# Design review: a nanobody against a PaaI family thioesterase

Target, a PaaI family thioesterase from Myxococcota: MWIEDMQPKMSLFRLPYSAKLVGNPDTGVLHGGAITALLDGASGAAVFASLEEFVPIATLDLRIDYLRPAEPNRDVLARAHCYKMARNVAFTRAVAYHDDESNPIAHSVGTFMISTKTGSIK

Starting nanobody: QVQLVESGGGSVQAGGSLRLSCAASGQISDLFLVGWFRQAPGKEREGVAALIPADGKPYYADSVKGRFTVSLDNAKNTVYLQMNSLKPEDTALYYCAAVSPEEFGGGRPENMAYWGQGTQVTVSA

In silico complex, binder last:
């Protein structure tokens, strides 16, 4: 997988189709875990792109609505946005799709921990 | 698979400058994050500075902002750390580290996939 675009608070990742990622060999449909990894990666990248400082992040929660299978022999894109940044937590939404975001494969919402030096509640 | 080789470490007096280099064997433009970590004796390894090659945006630990500059030369496939106004507290073993988009798990040391061997920086009072 690779980065197609990065903007403030936004990432666009591409997952190339690979036979190694197939979940159903009879249909060629990608494993759901591949879509999960793509959405988590893109979401984390959007959070990192929103930071003002070099600090660690970690996924706290990622909820995914799988809407339809990815088509065989097609790449999958994921666009993620960091739509809210609190002191120690960031919030994301993302969409996985082939060529049209209005025809998605999956949606996600996520929360990410942002580590600070002190861990203070300030 | 990416290999990273650091150079440019050494000893300087407080207030001095050093420039670290990190040469990569794979294309840096294919990485999500590349940057610098350091570990002082008896301390945990910590992030110093990094950048996202795709847009060139730099990130700094608060302790080095305004003194250190991370940069990328795509033509030389090399990442630099310019360290100015050095303090004794900057004394550490400095590592170049990177992660691909597939492997990204944040900016923690345990989340980086590729590491150099380290180069020592010593700042005397």
């Amino acid at each position: 997988m690779w980065i197609e675009d990065m903007q403030p608070k936004m990432s666009l990742f591409r997952l190339p189709y690979s036979a190694k990622l197939v979940g159903n060999p009879d249909t060629g449909v990608l494993h759901g875990g591949a879509i999960t990894a793509l959405l988590d990666g893109a979401s984390g990248a959007a959070v990192f792109a929103s930071l003002e400082e070099f600090v660690p992040i970690a996924t706290l929660d990622l909820r995914i609505d799988y809407l339809r299978p990815a088509e065989p022999n097609r790449d999958v894109l994921a666009r993620a946005h960091c739509y809210k940044m609190a002191r120690n937590v960031a919030f994301t939404r993302a969409v996985a799709y082939h060529d049209d975001e209005s025809n998605p494969i999956a949606h996600s919402v996520g929360t990410f921990m942002i580590s600070t030096k002190t861990g203070s509640i300030k | 698979q990416v290999q990273l080789v650091e150079s440019g470490g050494g000893s300087v007096q407080a207030g001095g400058s050093l420039r670290l280099s990190c040469a990569a064997s794979g294309q840096i433009s294919d990485l999500f994050l590349v940057g610098w970590f350091r570990q002082a004796p008896g301390k945990e390894r910590e992030g110093v500075a990094a950048l996202i090659p795709a847009d060139g945006k730099p990130y700094y630990a608060d302790s080095v902002k305004g003194r250190f500059t991370v940069s990328l030369d795509n033509a030389k496939n090399t990442v630099y750390l310019q360290m100015n106004s050095l303090k004794p507290e900057d004394t550490a073993l400095y590592y170049c580290a990177a992660v691909s988009p597939e492997e990204f798990g944040g900016g923690r040391p345990e989340n980086m996939a590729y590491w150099g061997q380290g180069t020592q920086v010593t700042v005397s009072a």

The starting nanobody sat on a largely hydrophobic surface, formed by the target's N-terminal M1, W2, I3, M6 and F13, a helix carrying G44, A45, F48 and A49, and the stretch from L51 to I57. Numbering is sequential along each chain, with no antibody scheme applied, and all mutations are in the binder.

Every structure and effect here came from comparing computed models of the complex, and none was measured. Each round was built on the best design so far, called the baseline.

## CDR contacts with the target's helix and N-terminus

Round 1 tried F32P+I52L+G107A. In CDR1, F32 had packed against target I3, M6, A45 and F48. In CDR2, I52 had met target M6 and F48, while G107 in CDR3 had only grazed target F54, P56 and I57. Against the baseline, the variant likely lost on predicted binding, by a wide margin. It could not be placed reliably on the target. Replacing a well-packed ring with proline, which also constrains the backbone, was a plausible cause, though not an isolated one.

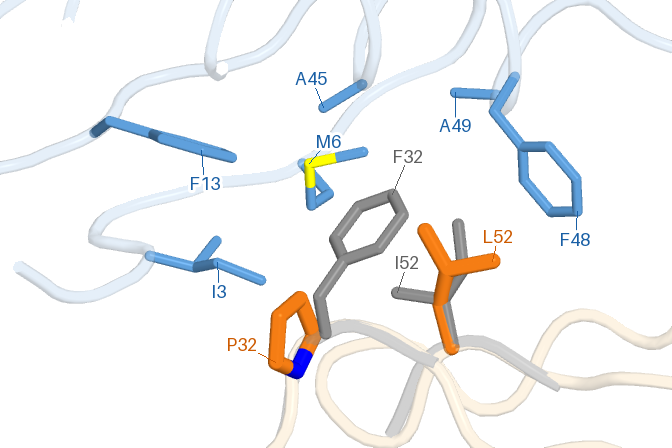
F32P+I52L laid onto the earlier pose near target I3, M6 and F48, with old side chains gray, new ones orange and target residues blue. Only one of the repeated predictions is pictured each time, with dashes for its possible hydrogen bonds; the text counts only contacts that most of the models share.

Round 2 tested L33F+P101A+E102Y. Binder L33 had rested on target F48, P101 on target M1, W2, I3 and F13, and E102 on target M1, with a hydrogen bond to its backbone. Judged against the baseline, the set conferred greatly diminished predicted binding. No dependable pose emerged. Alanine may have underfilled the proline's site, or the added rings may have crowded the interface.

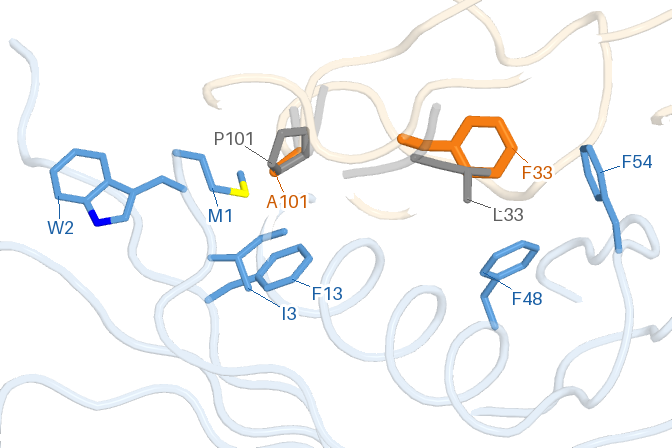
P101A and L33F with target M1, W2, I3, F13 and F48.

Round 3 combined I52V+Y59F+G106P. Binder I52 had touched target M6 and F48, Y59 in CDR2 had lain against target F48, L51 and F54, and G106 had brushed target I57. As modeled, the combination appeared to impair binding severely. Its placement was too uncertain to read contacts from. Proline might have distorted the glycine-rich part of CDR3, but the two smaller changes could not be cleared.

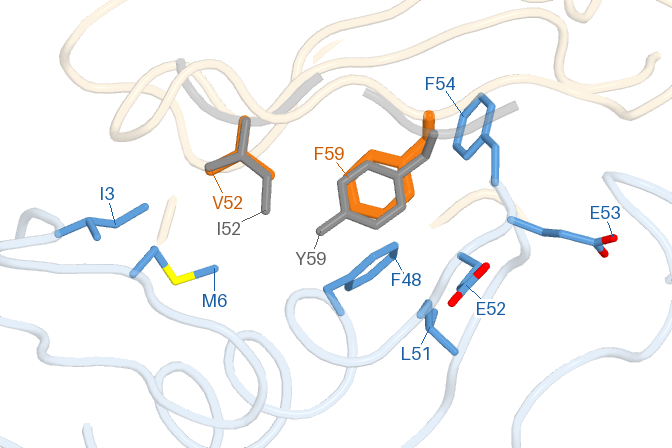
Y59F and I52V with target M6, F48, L51 and F54.

Round 4 made F32Y alone, adding a hydroxyl to the ring that sat among target I3, M6, A45 and F48. Predicted affinity was heavily compromised. The tyrosine reached target F13 and hydrogen-bonded to the backbone of target A45, but no longer packed on F48. Binder K57 gained a bond to the target's L51 backbone, and binder K65 lost one to its E52 backbone. The greasy pocket seemed to accommodate a hydroxyl poorly, even with a bonding partner available.

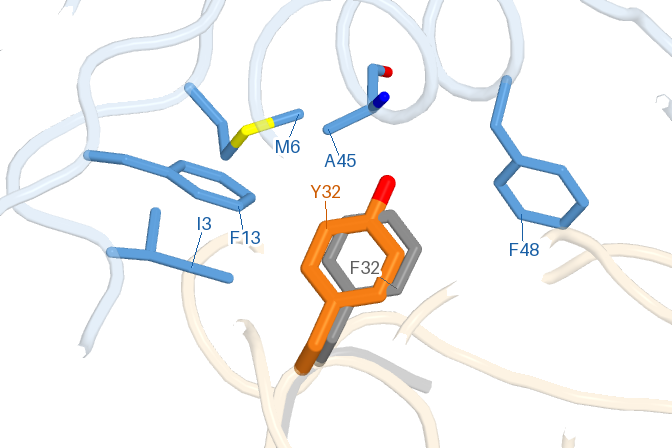
F32Y with target I3, M6, F13, A45 and F48.

Round 5 paired L31Y+E102V. Binder L31 had made only glancing contact with target I3, and E102 had both packed on and hydrogen-bonded to target M1. The pair seemed to diminish modeled affinity. Y31 remained peripheral, while V102 kept the packing without the bond. That bond was the visible loss, but either side chain could have been responsible.

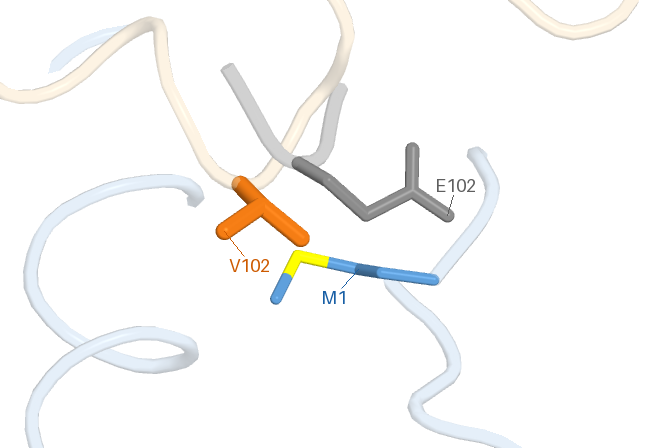
E102V beside target M1.

Round 6 returned to those positions with L31F+E102A+N111E, where N111 in CDR3 had lightly touched target I57. Per the model, these mutations probably boosted affinity, and they entered the baseline. F31 and A102 made only faint contact with target I3 and M1 respectively, and E111 had no stable partner. Elsewhere, binder G106 formed a backbone hydrogen bond with target I57, binder A54 reached target M6, and binder I52 traded target F48 for A49, while binder F104 lost target G44. The gain may have come from subtle reseating, with no single mutation creditable. Losing E102's hydrogen bond was evidently tolerable, so it was a weak explanation for round 5.

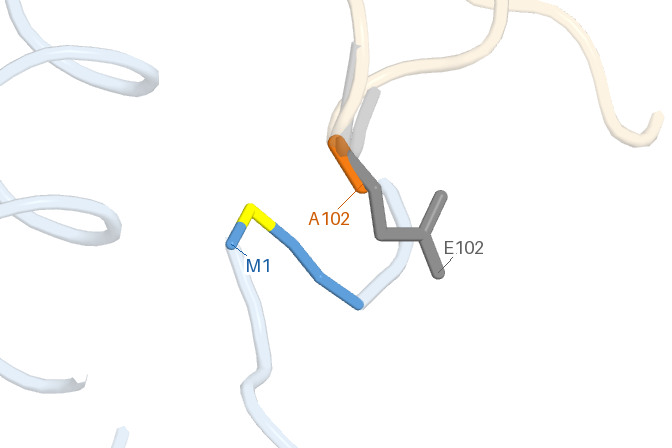
E102A beside target M1.

## CDR3 at target F48 and I57

Round 7 introduced F104S, replacing a ring that had packed against target F48 and I57. Against the baseline, it likely lost heavily on predicted binding. The serine held no lasting contact, and binder A54 left target I3, although binder I52 regained target F48. A small polar side chain presumably left a hydrophobic space unfilled.

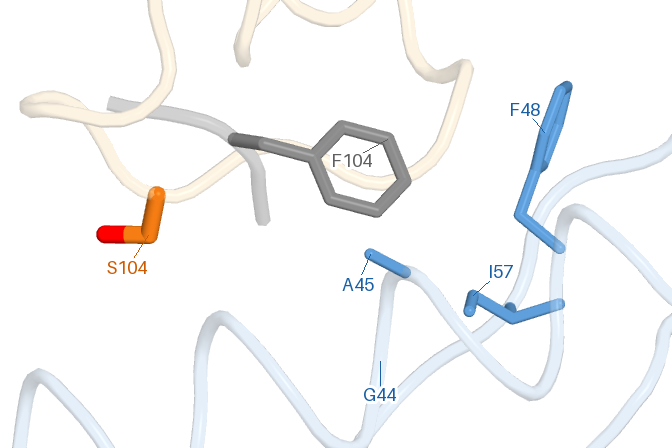
F104S with target G44, A45, F48 and I57.

Round 8 tried F31P+F104Y, changing the binder's light contact with target I3 and the same CDR3 ring. Judged against the baseline, the pair conferred much weaker predicted binding. The model found no trustworthy pose. A buried hydroxyl at 104 could have been costly, as could a proline in CDR1.

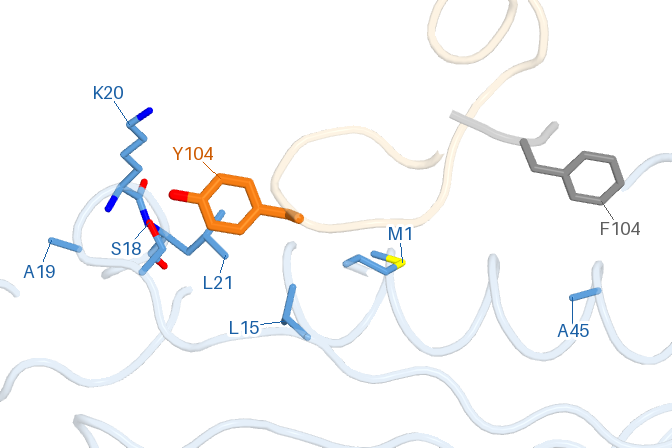
F104Y laid onto the earlier pose, with target M1, L15, S18 and A45 among the residues drawn.

## CDR2 and the neighboring aromatic contacts

Round 9 made D55L in CDR2, where the aspartate had lain against target M6. In the model, this appeared to enhance binding, and it was carried forward. The leucine packed on target M6, Q7 and A49. Binder K57 and Y59 gained hydrogen bonds to the backbones of target L51 and F48 respectively, while binder I52 let go of target M6. Leucine probably suited this nonpolar patch better than a carboxylate, which is costly to pull out of water without a polar partner.

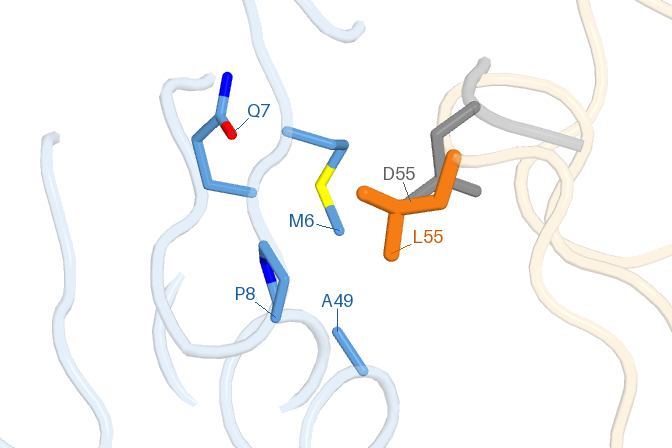
D55L with target M6, Q7, P8 and A49.

Round 10 combined F32I+F104S. Both rings had packed on target F48, with F32 also covering target I3, M6 and A45, and F104 covering target I57. Predicted affinity was severely compromised. The pose shifted, I32 exchanged target M6 for F13, and S104 hydrogen-bonded to the backbone of target G41. Given round 7, the serine might have been enough to explain the drop, and its new bond did not rescue the design.

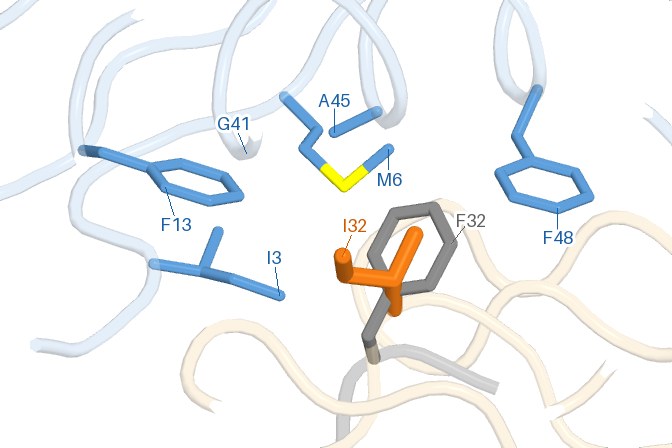
F32I with target I3, M6, F13, A45 and F48.

Round 11 tested F32I+L55F+Y59L. F32 had occupied its usual pocket, and L55 had touched target M6, Q7 and A49. Y59 had packed on target F48, L51, E53 and F54 and bonded to the backbones of target F48 and A49. The three seemed to diminish predicted affinity. I32 reached target F13 but lost A45 and F48, F55 added target P8, and L59 kept its packing without the hydrogen bonds. Binder K57 gained a salt bridge to target E52. The losses along the helix may have outweighed these additions, though the blame could not be divided.

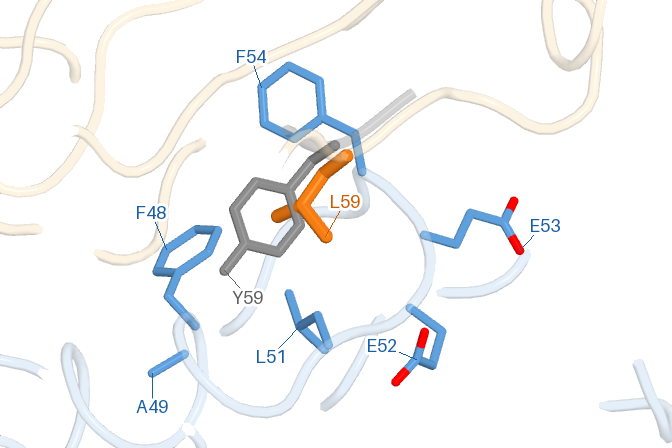
Y59L with target F48, A49, L51, E52, E53 and F54.

## Around target F54 and the C-terminal tail

Round 12 made G105R+G107V in CDR3, where the glycines had just skimmed target I57 and F54 respectively. Per the model, the pair probably boosted affinity, and it became the baseline. R105 stayed marginal, but V107 packed against target F48, F54 and I121. Framework G47 formed a backbone hydrogen bond with target I121, and binder K57 and K65 made salt bridges to target E52 and E53. A few contacts went, including binder F37 with target F54. Valine plausibly filled a gap and helped engage the target's tail, although it was never tested without the arginine.

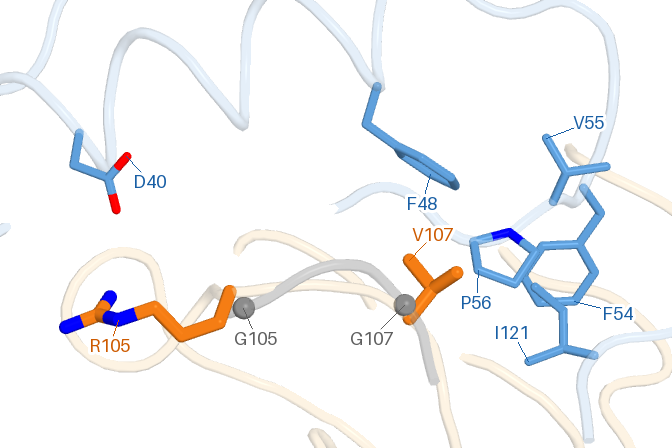
G107V+G105R with target F48, F54, P56 and I121.

Round 13 tried R108G+P109K. Binder R108 had packed on target P56 and hydrogen-bonded to the backbone of target K122, while P109 had rested against K122. Against the baseline, the pair likely lost on predicted binding. G108 was left barely in reach of target I121 and K122, and K109 still packed on K122. Losing the arginine's contacts, loosening the loop or bringing two lysines together could each have contributed.

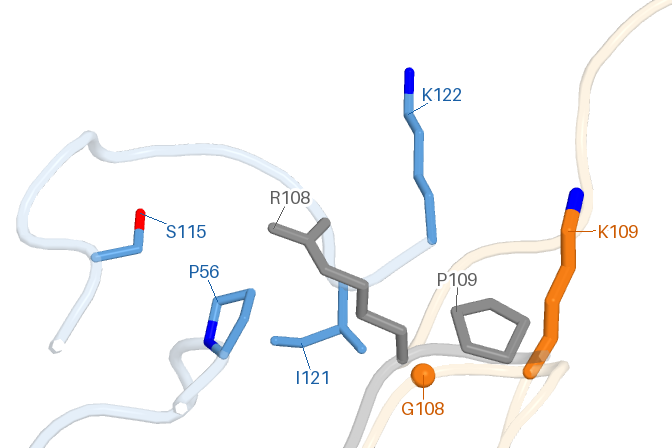
R108G+P109K with target P56, I121 and K122.

Round 14 made A50I in CDR2, where the alanine had touched target F54. Judged against the baseline, it conferred essentially no change in predicted binding, and it was not kept. The isoleucine added target F48, but binder F104 lost that residue, V107 lost target I121, and R108 lost its bond to target K122. The extra bulk seemed to trade one set of contacts for another.

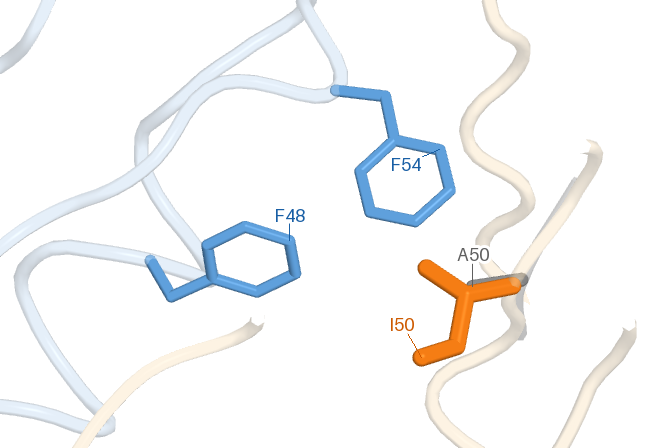
A50I with target F48 and F54.

Round 15 paired Y59F+P101Q. Y59 had bonded to the target's F48 backbone and packed on its F48, L51, E52 and F54, while P101 had sat on target W2, I3 and F13. As modeled, the pair appeared to impair binding greatly. F59 kept similar packing without the bond, and Q101 bonded to the target's I3 backbone but lost F13. Both salt bridges to target E52 and E53 disappeared, as did binder G47's bond to target I121. Either the missing hydroxyl or the missing proline may have unsettled the wider interface.

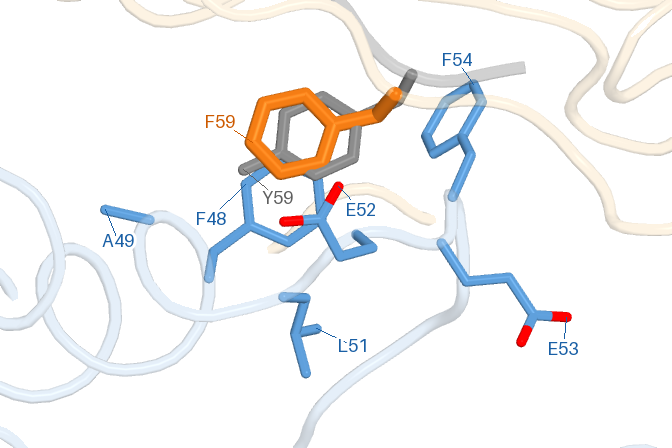
Y59F with target F48, A49, L51, E52, E53 and F54.

## The design and its interface

The best design came from round 12 and carried L31F+D55L+E102A+G105R+G107V+N111E. It was predicted to bind far better than the starting nanobody, with a confidently modeled interface.

Its sequence: QVQLVESGGGSVQAGGSLRLSCAASGQISDFFLVGWFRQAPGKEREGVAALIPALGKPYYADSVKGRFTVSLDNAKNTVYLQMNSLKPEDTALYYCAAVSPAEFRGVRPEEMAYWGQGTQVTVSA

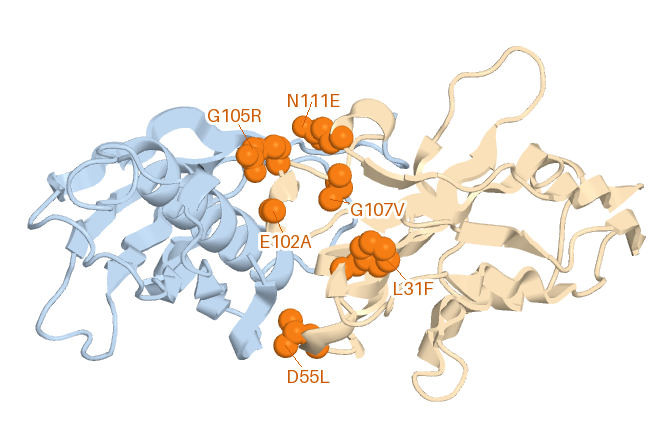
The whole final complex, with the target pale blue, the binder pale orange and side chains that differ from the start as orange spheres.

The predictions favored a hydrophobic cluster around target F48. Phenylalanine at binder positions 32 and 104 had the clearest support, since F32Y and F104S were each very costly alone. Leucine was preferred over aspartate at binder 55, against target M6 and Q7. Valine at binder 107, introduced with R105, linked target F48 and F54 to I121.

Around that core, the favored design kept Y59 bonded to the target's helix backbone, P101 on target W2, I3 and F13, and R108 at target P56 and K122, although these were only ever changed alongside other positions. Its K57 and K65 paired with the target's acidic E52 and E53. Binder position 102 did not need its hydrogen bond, and more bulk at 50 brought no net gain.

The models argued against polar replacements for the two core rings, even where a new hydrogen bond formed. Prolines introduced at binder 31, 32 or 106 also warranted caution, as each appeared only in a combination that lost a reliable pose.